# Side-chain swaps in a minibinder for a bacterial cupin type-2 domain-containing protein

Target sequence: MFKRDIPPTAAIPRLASAAALALVAAWTVATADQGPAFIHEPDSPELEWGPCPDFMPDGCRLAVLQGDPAQPNADVFFLLPGNSTAPHHWHTSAERMVLVSGEMQVDYDDQDPVVLRPGTYAYGPARLAHTTHCTSDEDCILFIAFEEPVDAHASHDD

Starting minibinder, 65 residues: QGRPMTPEEVEEAEKKKEYYKKKVEAYKAAGGGDDDEYMYWWREYLYYFYLLKKNENLVKRLAAQ

Modelled complex:
């Protein structure tokens, strides 16, 4: 069983048996393991790329580097294709970021656009909406450490 | 890297991935959304998608040794 499936009802979302939950919780405490140190190369063919949220442009990919994206403190690579735009959106989480490759412009609400080059650190506050442009011909890869569970919400018109 | 998942672990993860995939697809077919329920299904789908993909790559790497 995966370590994230501590509650017995995670796979059965609507059976509300408090007694069953109490019994299973006692079982999961004894198996915690930190695991070894590891690395991820952004150009590795072994990197696990999956889908972005529905509103993102075609070719957008996201790779979980460590952690559980439904829990705080997951790390990801976010891939935005060259010359494409992630439309205006916001996150419930702050984002701590370093651009790995490409050139990226981020238009945060109510401030001047910022330009990221490889090695640039950026801090995106929680709930500050922005539009993200990959302005290079090559794909943009952005490292993001999320403080809270991974999410992205398309901005709706006012 | 860790160890390969057991067949039972793979089967359970595949069932969860497919369940959450159907939830995400239903929201997309209904016009999409970014509400808390959609984000929940999307994060769960993402987790099991990556878990299974990591396992497939680990198994391939070990078989190539």

The site on this cupin protein combines a strand, Leu62 to Gln66, with loops that include Glu46 to Asp54, Gly67 to Ala70 and Pro149 to His156. It offers prolines, acidic side chains and exposed backbone, which the binder meets mainly with the second of its two helices. All structures and outcomes here are computed, so they are plausible estimates rather than measurements.

## Trial 1: Glutamate for Asp35, serine for Tyr47

Should the binder hold the target less well with glutamate in place of Asp35 and serine in place of Tyr47?

No, it is predicted to bind better than the start. Asp35 has no steady partner, whereas the longer glutamate lies against target His156 and hydrogen-bonds to it. Tyr47 rests on target Arg4, Asp68 and Pro69, and serine trades that packing for a hydrogen bond to Asp68. Either new bond may help, and both swaps are carried forward.

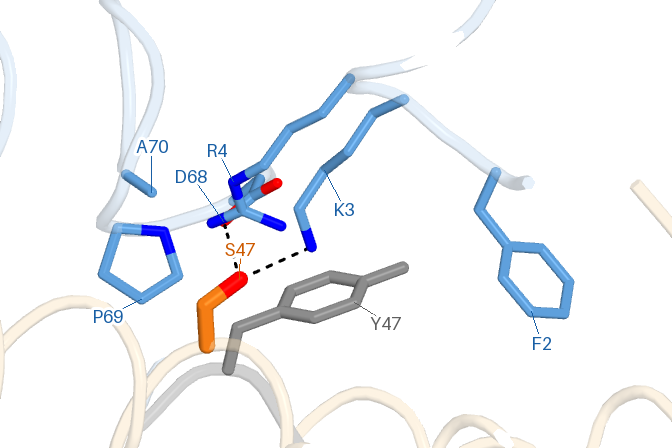
Serine (new, orange) in place of Tyr47 (old, gray), with target residues including Arg4, Asp68 and Pro69 in blue. Here and below, any dashes link polar atoms that lie close in one sampled model; some don't hold up in repeat predictions, and the text doesn't count them.

## Trial 2: Glutamate for Gln1, tryptophan for Glu35

Do glutamate in place of Gln1 and tryptophan in place of Glu35 make the complex less stable?

No, predicted stability roughly matches the best design so far. Position 1, previously free, meets target Pro36. Tryptophan leaves target His156 to cover Pro53, Asp54, Phe55 and His153 and bond to the Ala152 backbone. The pose shifts and other contacts disappear, perhaps cancelling these gains. Neither swap is kept.

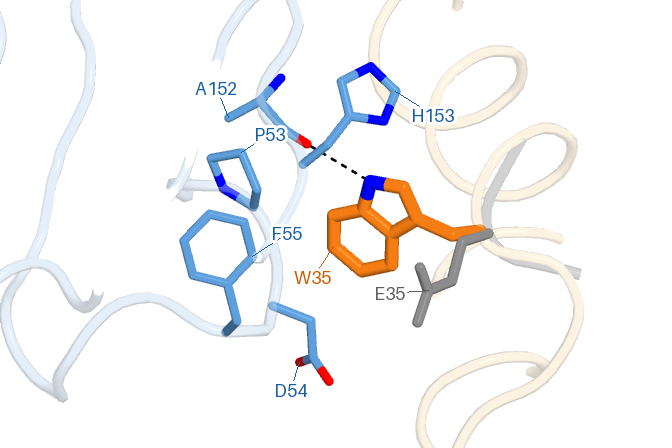
Tryptophan in place of Glu35 near target Pro53, Phe55 and His153, with the old binder laid onto the new pose.

## Trial 3: Methionine for Phe49, tyrosine for Lys53

Which way does binding move with methionine in place of Phe49 and tyrosine in place of Lys53?

Sharply upward, by prediction. Lys53 touches only target Glu48, while tyrosine also reaches His40, Glu46 and Leu47 and hydrogen-bonds to the Glu46 backbone. Methionine keeps the contact with target Gly50 and exchanges Trp49 for Glu48. The broad tyrosine ring plausibly suits this loop, though the credit cannot be divided. Both swaps are kept.

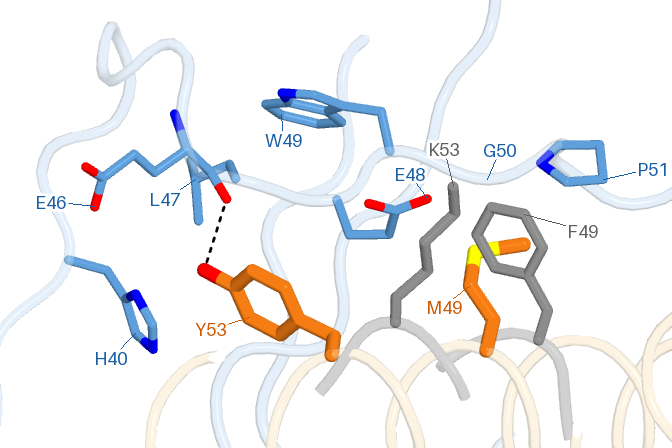
Tyrosine in place of Lys53 and methionine in place of Phe49, beside target His40 and Glu46 to Pro51.

## Trial 4: Valine for Leu46, threonine for Ser47

Do valine in place of Leu46 and threonine in place of Ser47 favor binding or disfavor it?

They strongly disfavor predicted binding and are dropped. Leu46 lightly brushes target Gly50, Pro51, Leu62 and Pro69, while Ser47 bonds to target Asp68. The variant cannot be placed reliably, so its contacts are unknown. Both new side chains branch at the beta carbon, which may strain the helix.

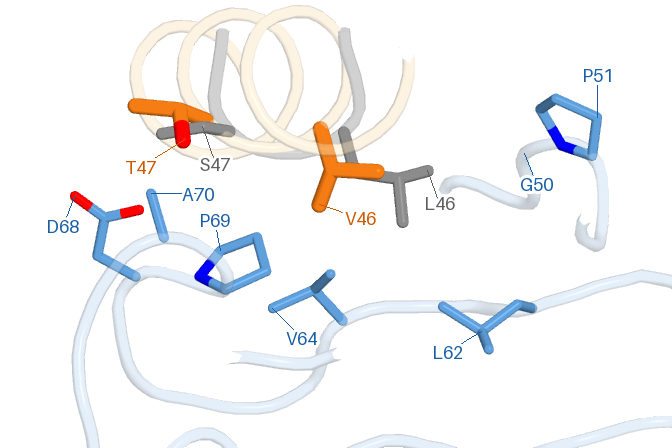
Valine in place of Leu46 and threonine in place of Ser47, laid onto the earlier pose near target Leu62, Asp68 and Pro69.

## Trial 5: Tyrosine for Gln1 and Arg43

Is the variant with tyrosine in place of both Gln1 and Arg43 predicted to bind more strongly?

No, it appears to bind far more weakly, with no dependable pose. The Gln1 backbone bonds to target Asp33. Arg43 lies along target Pro69, Ala70 and Pro149 and bonds to the Val150 backbone, an arrangement a rigid ring may struggle to copy. Neither swap is isolated, and neither stays.

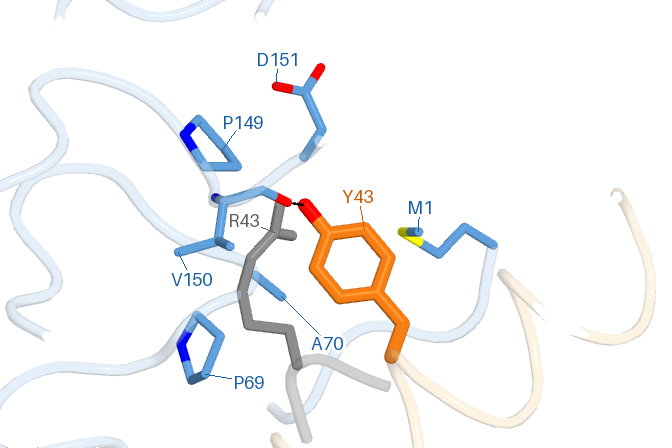
Tyrosine in place of Arg43, with target Pro69, Ala70, Pro149 and Val150.

## Trial 6: Lysine for Trp42, arginine for Leu46

Should lysine in place of Trp42 and arginine in place of Leu46 leave binding worse than in the best design so far?

Yes, it is predicted to be far worse, and both are discarded. Trp42 covers target Cys52, Pro53, Leu62 and Val150 and bonds to the Pro51 backbone, with binder Leu46 alongside. No trustworthy pose emerges, but two positive charges probably fit this largely nonpolar patch poorly.

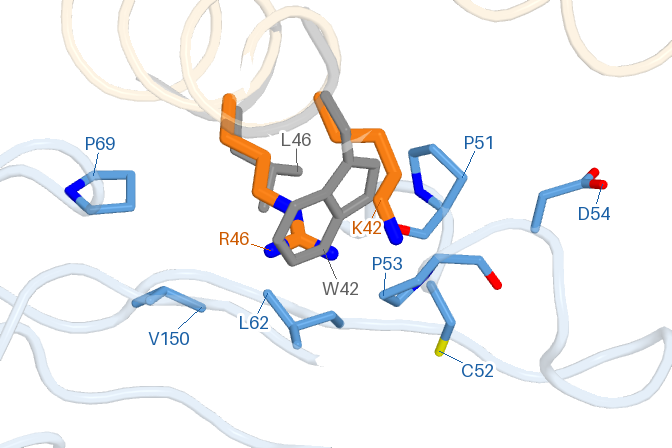
Lysine in place of Trp42 and arginine in place of Leu46, laid onto the earlier pose near target Pro51, Leu62 and Val150.

## Trial 7: Leucine for Trp42

Does leucine in place of Trp42 make the association less stable?

Yes, the modelled association is less stable, so tryptophan stays. Leucine touches target Pro51 and Pro53 but misses Cys52, Leu62 and Val150, and its side chain cannot donate a hydrogen bond. Binder Arg43 also loses target Pro149. Being hydrophobic seems insufficient here without the indole's reach or its NH group.

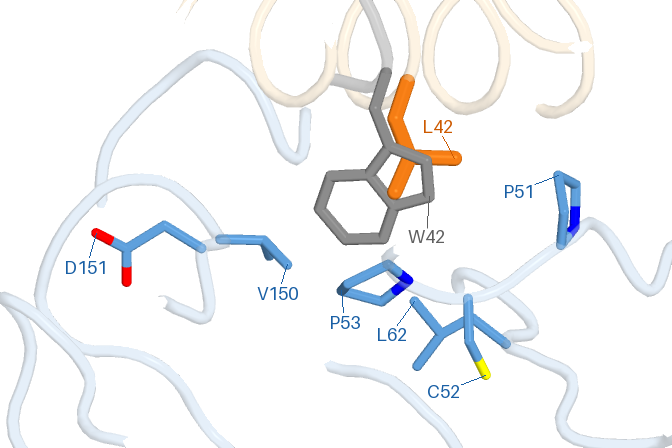
Leucine in place of Trp42, with target Pro51, Pro53, Leu62 and Val150.

## Trial 8: Tyrosine for Lys28, phenylalanine for Trp42

In which direction does binding go with tyrosine in place of Lys28 and phenylalanine in place of Trp42?

Steeply downward in the prediction, so neither is kept. On the first helix, tyrosine retains lysine's contact with target Asp54 and adds a bond to the Cys52 backbone. Phenylalanine preserves much of tryptophan's packing but loses target Val150 and the Pro51 bond. Leucine loses those too, so the contacts do not explain the larger fall, and Tyr28 may contribute.

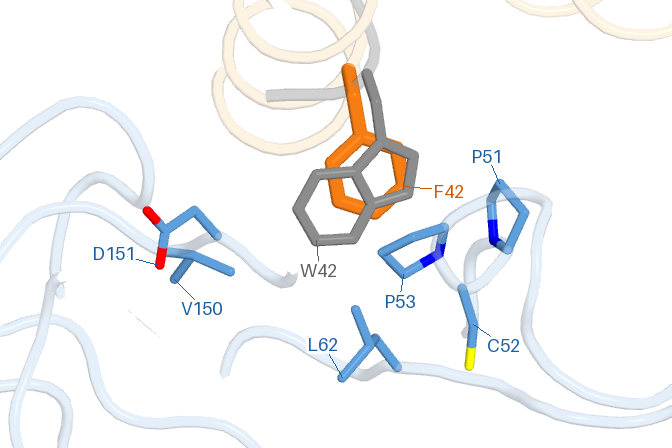
Phenylalanine in place of Trp42, with target Pro51 to Pro53, Leu62 and Val150.

## Trial 9: Methionine for Tyr38, serine for Arg43

Is binding favored or disfavored by methionine in place of Tyr38 and serine in place of Arg43?

It is predicted to be heavily disfavored, and the pair is dropped. Methionine still touches target Asp54 but loses tyrosine's bond to that backbone and its packing against Pro53. Serine only grazes target Pro69, Ala70 and Val150, without arginine's backbone bond. Either lost anchor could matter.

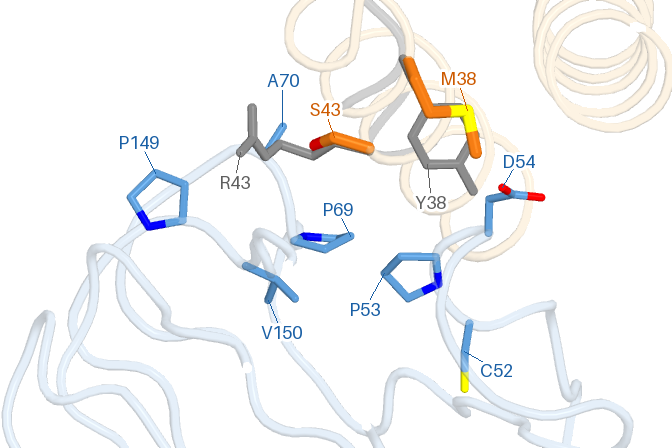
Serine in place of Arg43 and methionine in place of Tyr38, with target Pro53, Asp54, Pro69 and Val150.

## Trial 10: Leucine for Glu35, valine for Leu46

Is stronger binding predicted with leucine in place of Glu35 and valine in place of Leu46?

No, it appears much weaker, the pose is uncertain, and neither swap stays. Leucine cannot reproduce glutamate's hydrogen bond to target His156. Valine again replaces a leucine that only skims the target, which suggests, without proof, a problem of helix geometry.

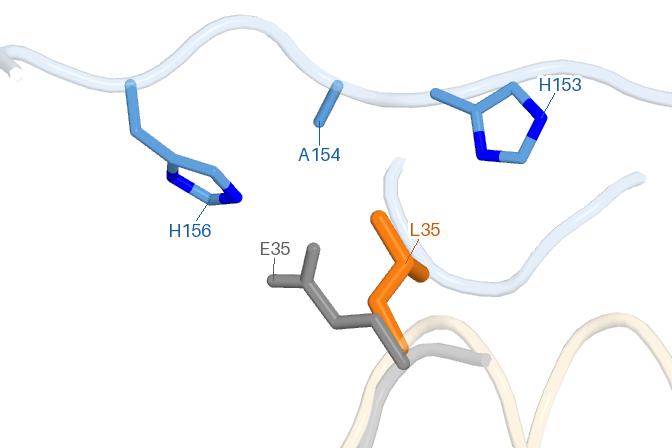
Leucine in place of Glu35, laid onto the earlier pose near target His153, Ala154 and His156.

## Trial 11: Phenylalanine for Met39, lysine for Tyr53

Should we expect poorer binding with phenylalanine in place of Met39 and lysine in place of Tyr53?

No, it is predicted to be about level with the best design so far, which stands. Phenylalanine keeps target Pro53, Asp151 and Ala152 and adds His153. Lysine loses target His40, still lies along Glu46 to Glu48, and bonds to the Pro45 backbone, while binder Asn57 takes over the bond to target Glu46. These gains may make up for the missing tyrosine.

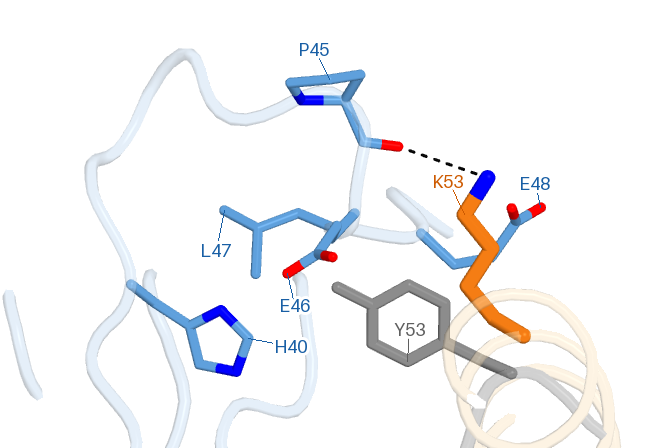
Lysine in place of Tyr53, with target His40 and Pro45 to Glu48.

## Trial 12: Valine for Leu46 and Ser47

Does valine in place of both Leu46 and Ser47 destabilize the complex?

Yes, predicted stability falls greatly, no reliable pose is found, and both swaps are rejected. Valine lacks the hydroxyl through which Ser47 bonds to target Asp68, and adjacent beta-branched residues may unsettle the helix. Val46 has now fared badly with three different partners, making it a likely cause, though it is not tested alone.

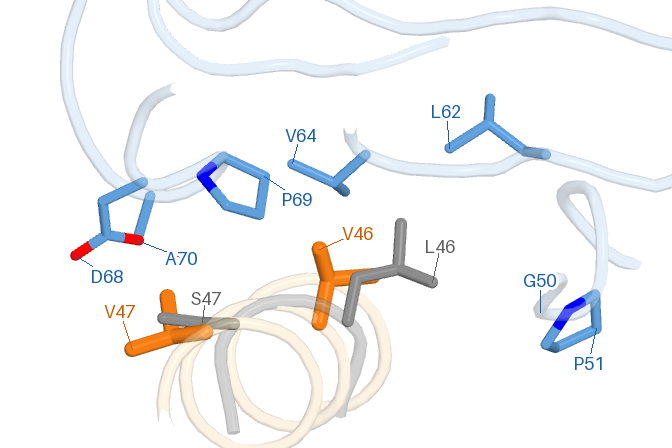
Valine in place of Leu46 and Ser47, laid onto the earlier pose near target Leu62, Asp68 and Pro69.

## Trial 13: Phenylalanine for Glu44

Which way does phenylalanine in place of Glu44 move binding?

Upward, according to the prediction, and the swap is carried forward. Glutamate hardly reaches target Ala70, whereas the ring settles against it. Neighboring binder Arg43 also gains a salt bridge to target Asp151. Better nonpolar packing probably helps, and removing an adjacent negative charge may free the arginine to pair with the target.

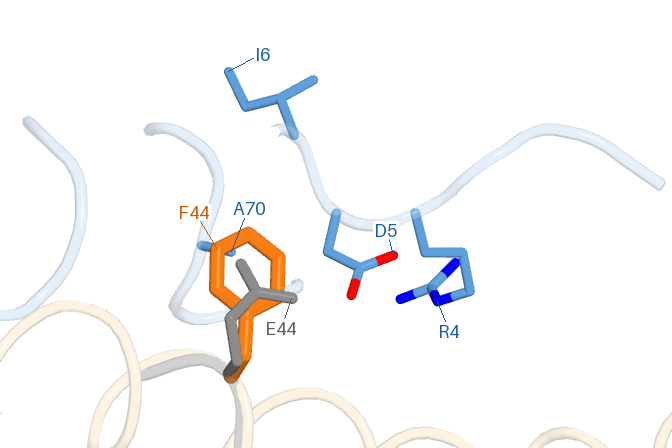
Phenylalanine in place of Glu44, with target Arg4, Asp5, Ile6 and Ala70.

## Trial 14: Lysine for Tyr45, asparagine for Arg61

Do lysine in place of Tyr45 and asparagine in place of Arg61 help binding or hinder it?

They are predicted to hinder it severely and are set aside. Tyr45 rests on target Pro51, and Arg61 on target Pro36. Aromatic rings pack well against proline, so losing the tyrosine may be costly, but the variant's placement is too uncertain to show what either swap does.

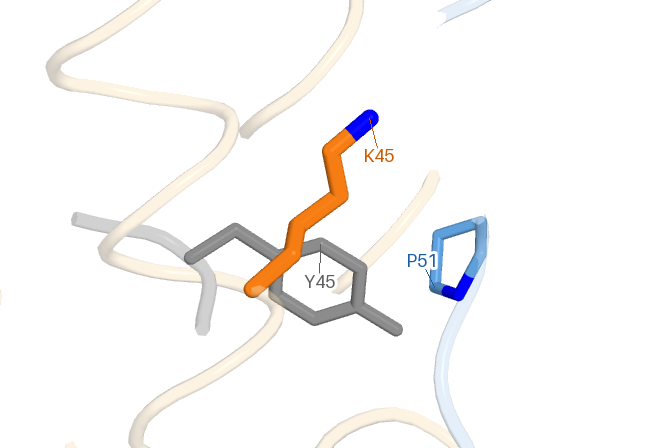
Lysine in place of Tyr45, with target Pro51.

## Trial 15: Leucine for Ser47

Is the variant with leucine in place of Ser47 predicted to bind more tightly?

No, it appears to bind more weakly, so serine stays. Leucine lies against target Asp68 and Pro69 but gives up the hydrogen bond, and binder Tyr50 loses target Gly67. This lone swap suggests that the target's carboxylate prefers a small hydroxyl to a bulkier, oily neighbor.

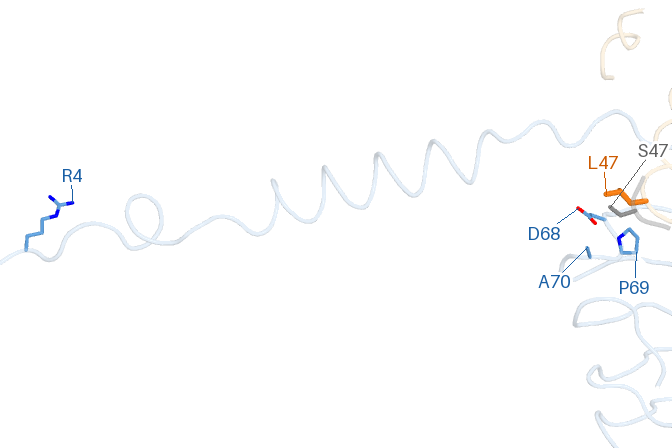
Leucine in place of Ser47, with target Arg4, Asp68, Pro69 and Ala70.

## Trial 16: Serine for Lys28, isoleucine for Tyr50

Should the variant with serine in place of Lys28 and isoleucine in place of Tyr50 bind worse than the best design so far?

Yes, its predicted binding is worse, and it is not kept. Serine scarcely reaches target Asp54. Tyr50 spans target Val64 to Gly67, whereas isoleucine meets only Val64, and binder Tyr53 loses target His40. Reduced coverage at either position could account for the decline.

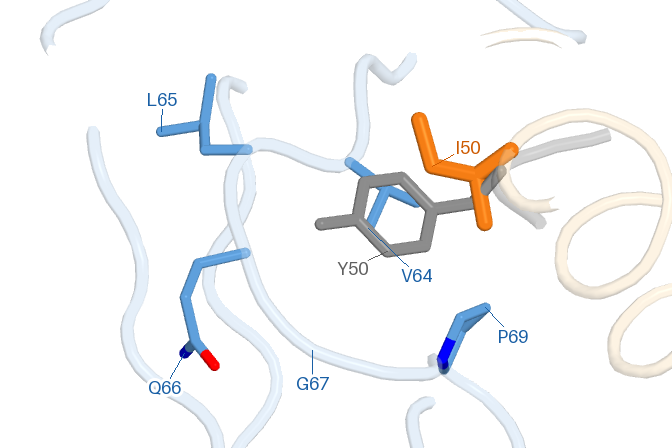
Isoleucine in place of Tyr50, with target Val64 to Gly67 and Pro69.

## Trial 17: Glycine for Glu35, lysine for Arg61

Do glycine in place of Glu35 and lysine in place of Arg61 make the association less stable?

Yes, it is computed to be much less stable, and neither swap is kept. Glycine loses target His156, although binder Asp34 picks up a bond to it, and lysine only brushes target Pro36. Glycine's flexibility may also fray the start of the second helix, but the two effects cannot be separated.

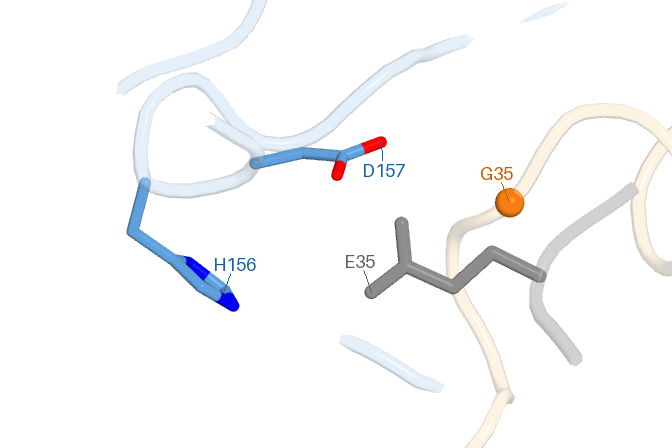
Glycine in place of Glu35, with target His156 and Asp157.

## The best design and what this target wants

The best design overall comes from trial 13 and is predicted to bind far better than the start, with a confidently modelled interface. It carries Glu35, Phe44, Ser47, Met49 and Tyr53.

Final sequence: QGRPMTPEEVEEAEKKKEYYKKKVEAYKAAGGGDEDEYMYWWRFYLSYMYLLYKNENLVKRLAAQ

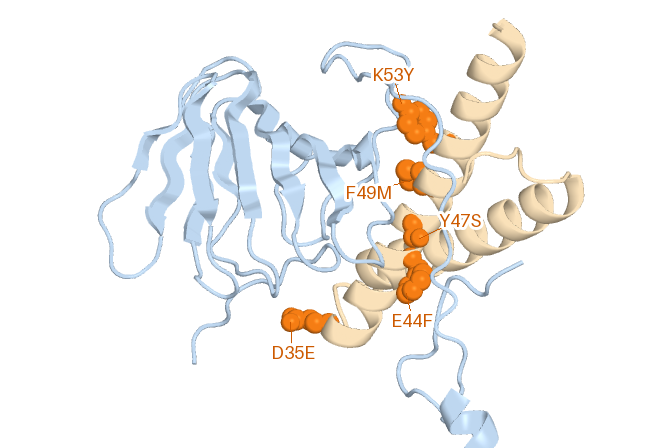
The whole final complex, with the target pale blue, the binder pale orange and side chains that differ from the start as orange spheres.

The predictions favor a helix that lays broad side chains across the target's prolines and hydrogen-bonds to its exposed backbone. Single swaps give the clearest preferences on the binder: tryptophan at 42 for the patch around target Pro53, Leu62 and Val150, phenylalanine at 44 against target Ala70, and a small hydroxyl at 47 beside target Asp68.

Paired swaps argue less directly for keeping tyrosines at binder positions 38, 45 and 50, arginine's reach at 43 and 61, leucine at 46, and glutamate at 35 facing target His156. Met49 and Tyr53 help as a pair. Some variation seems tolerated, since Trp35 with Glu1, and Phe39 with Lys53, leave predicted binding about level.

The predictions discourage shrinking binder Trp42 or putting leucine at 47. With less certainty about the individual cause, they also warn against positive charges at 42 and 46, beta-branched residues at 46 and 47, and glycine at 35.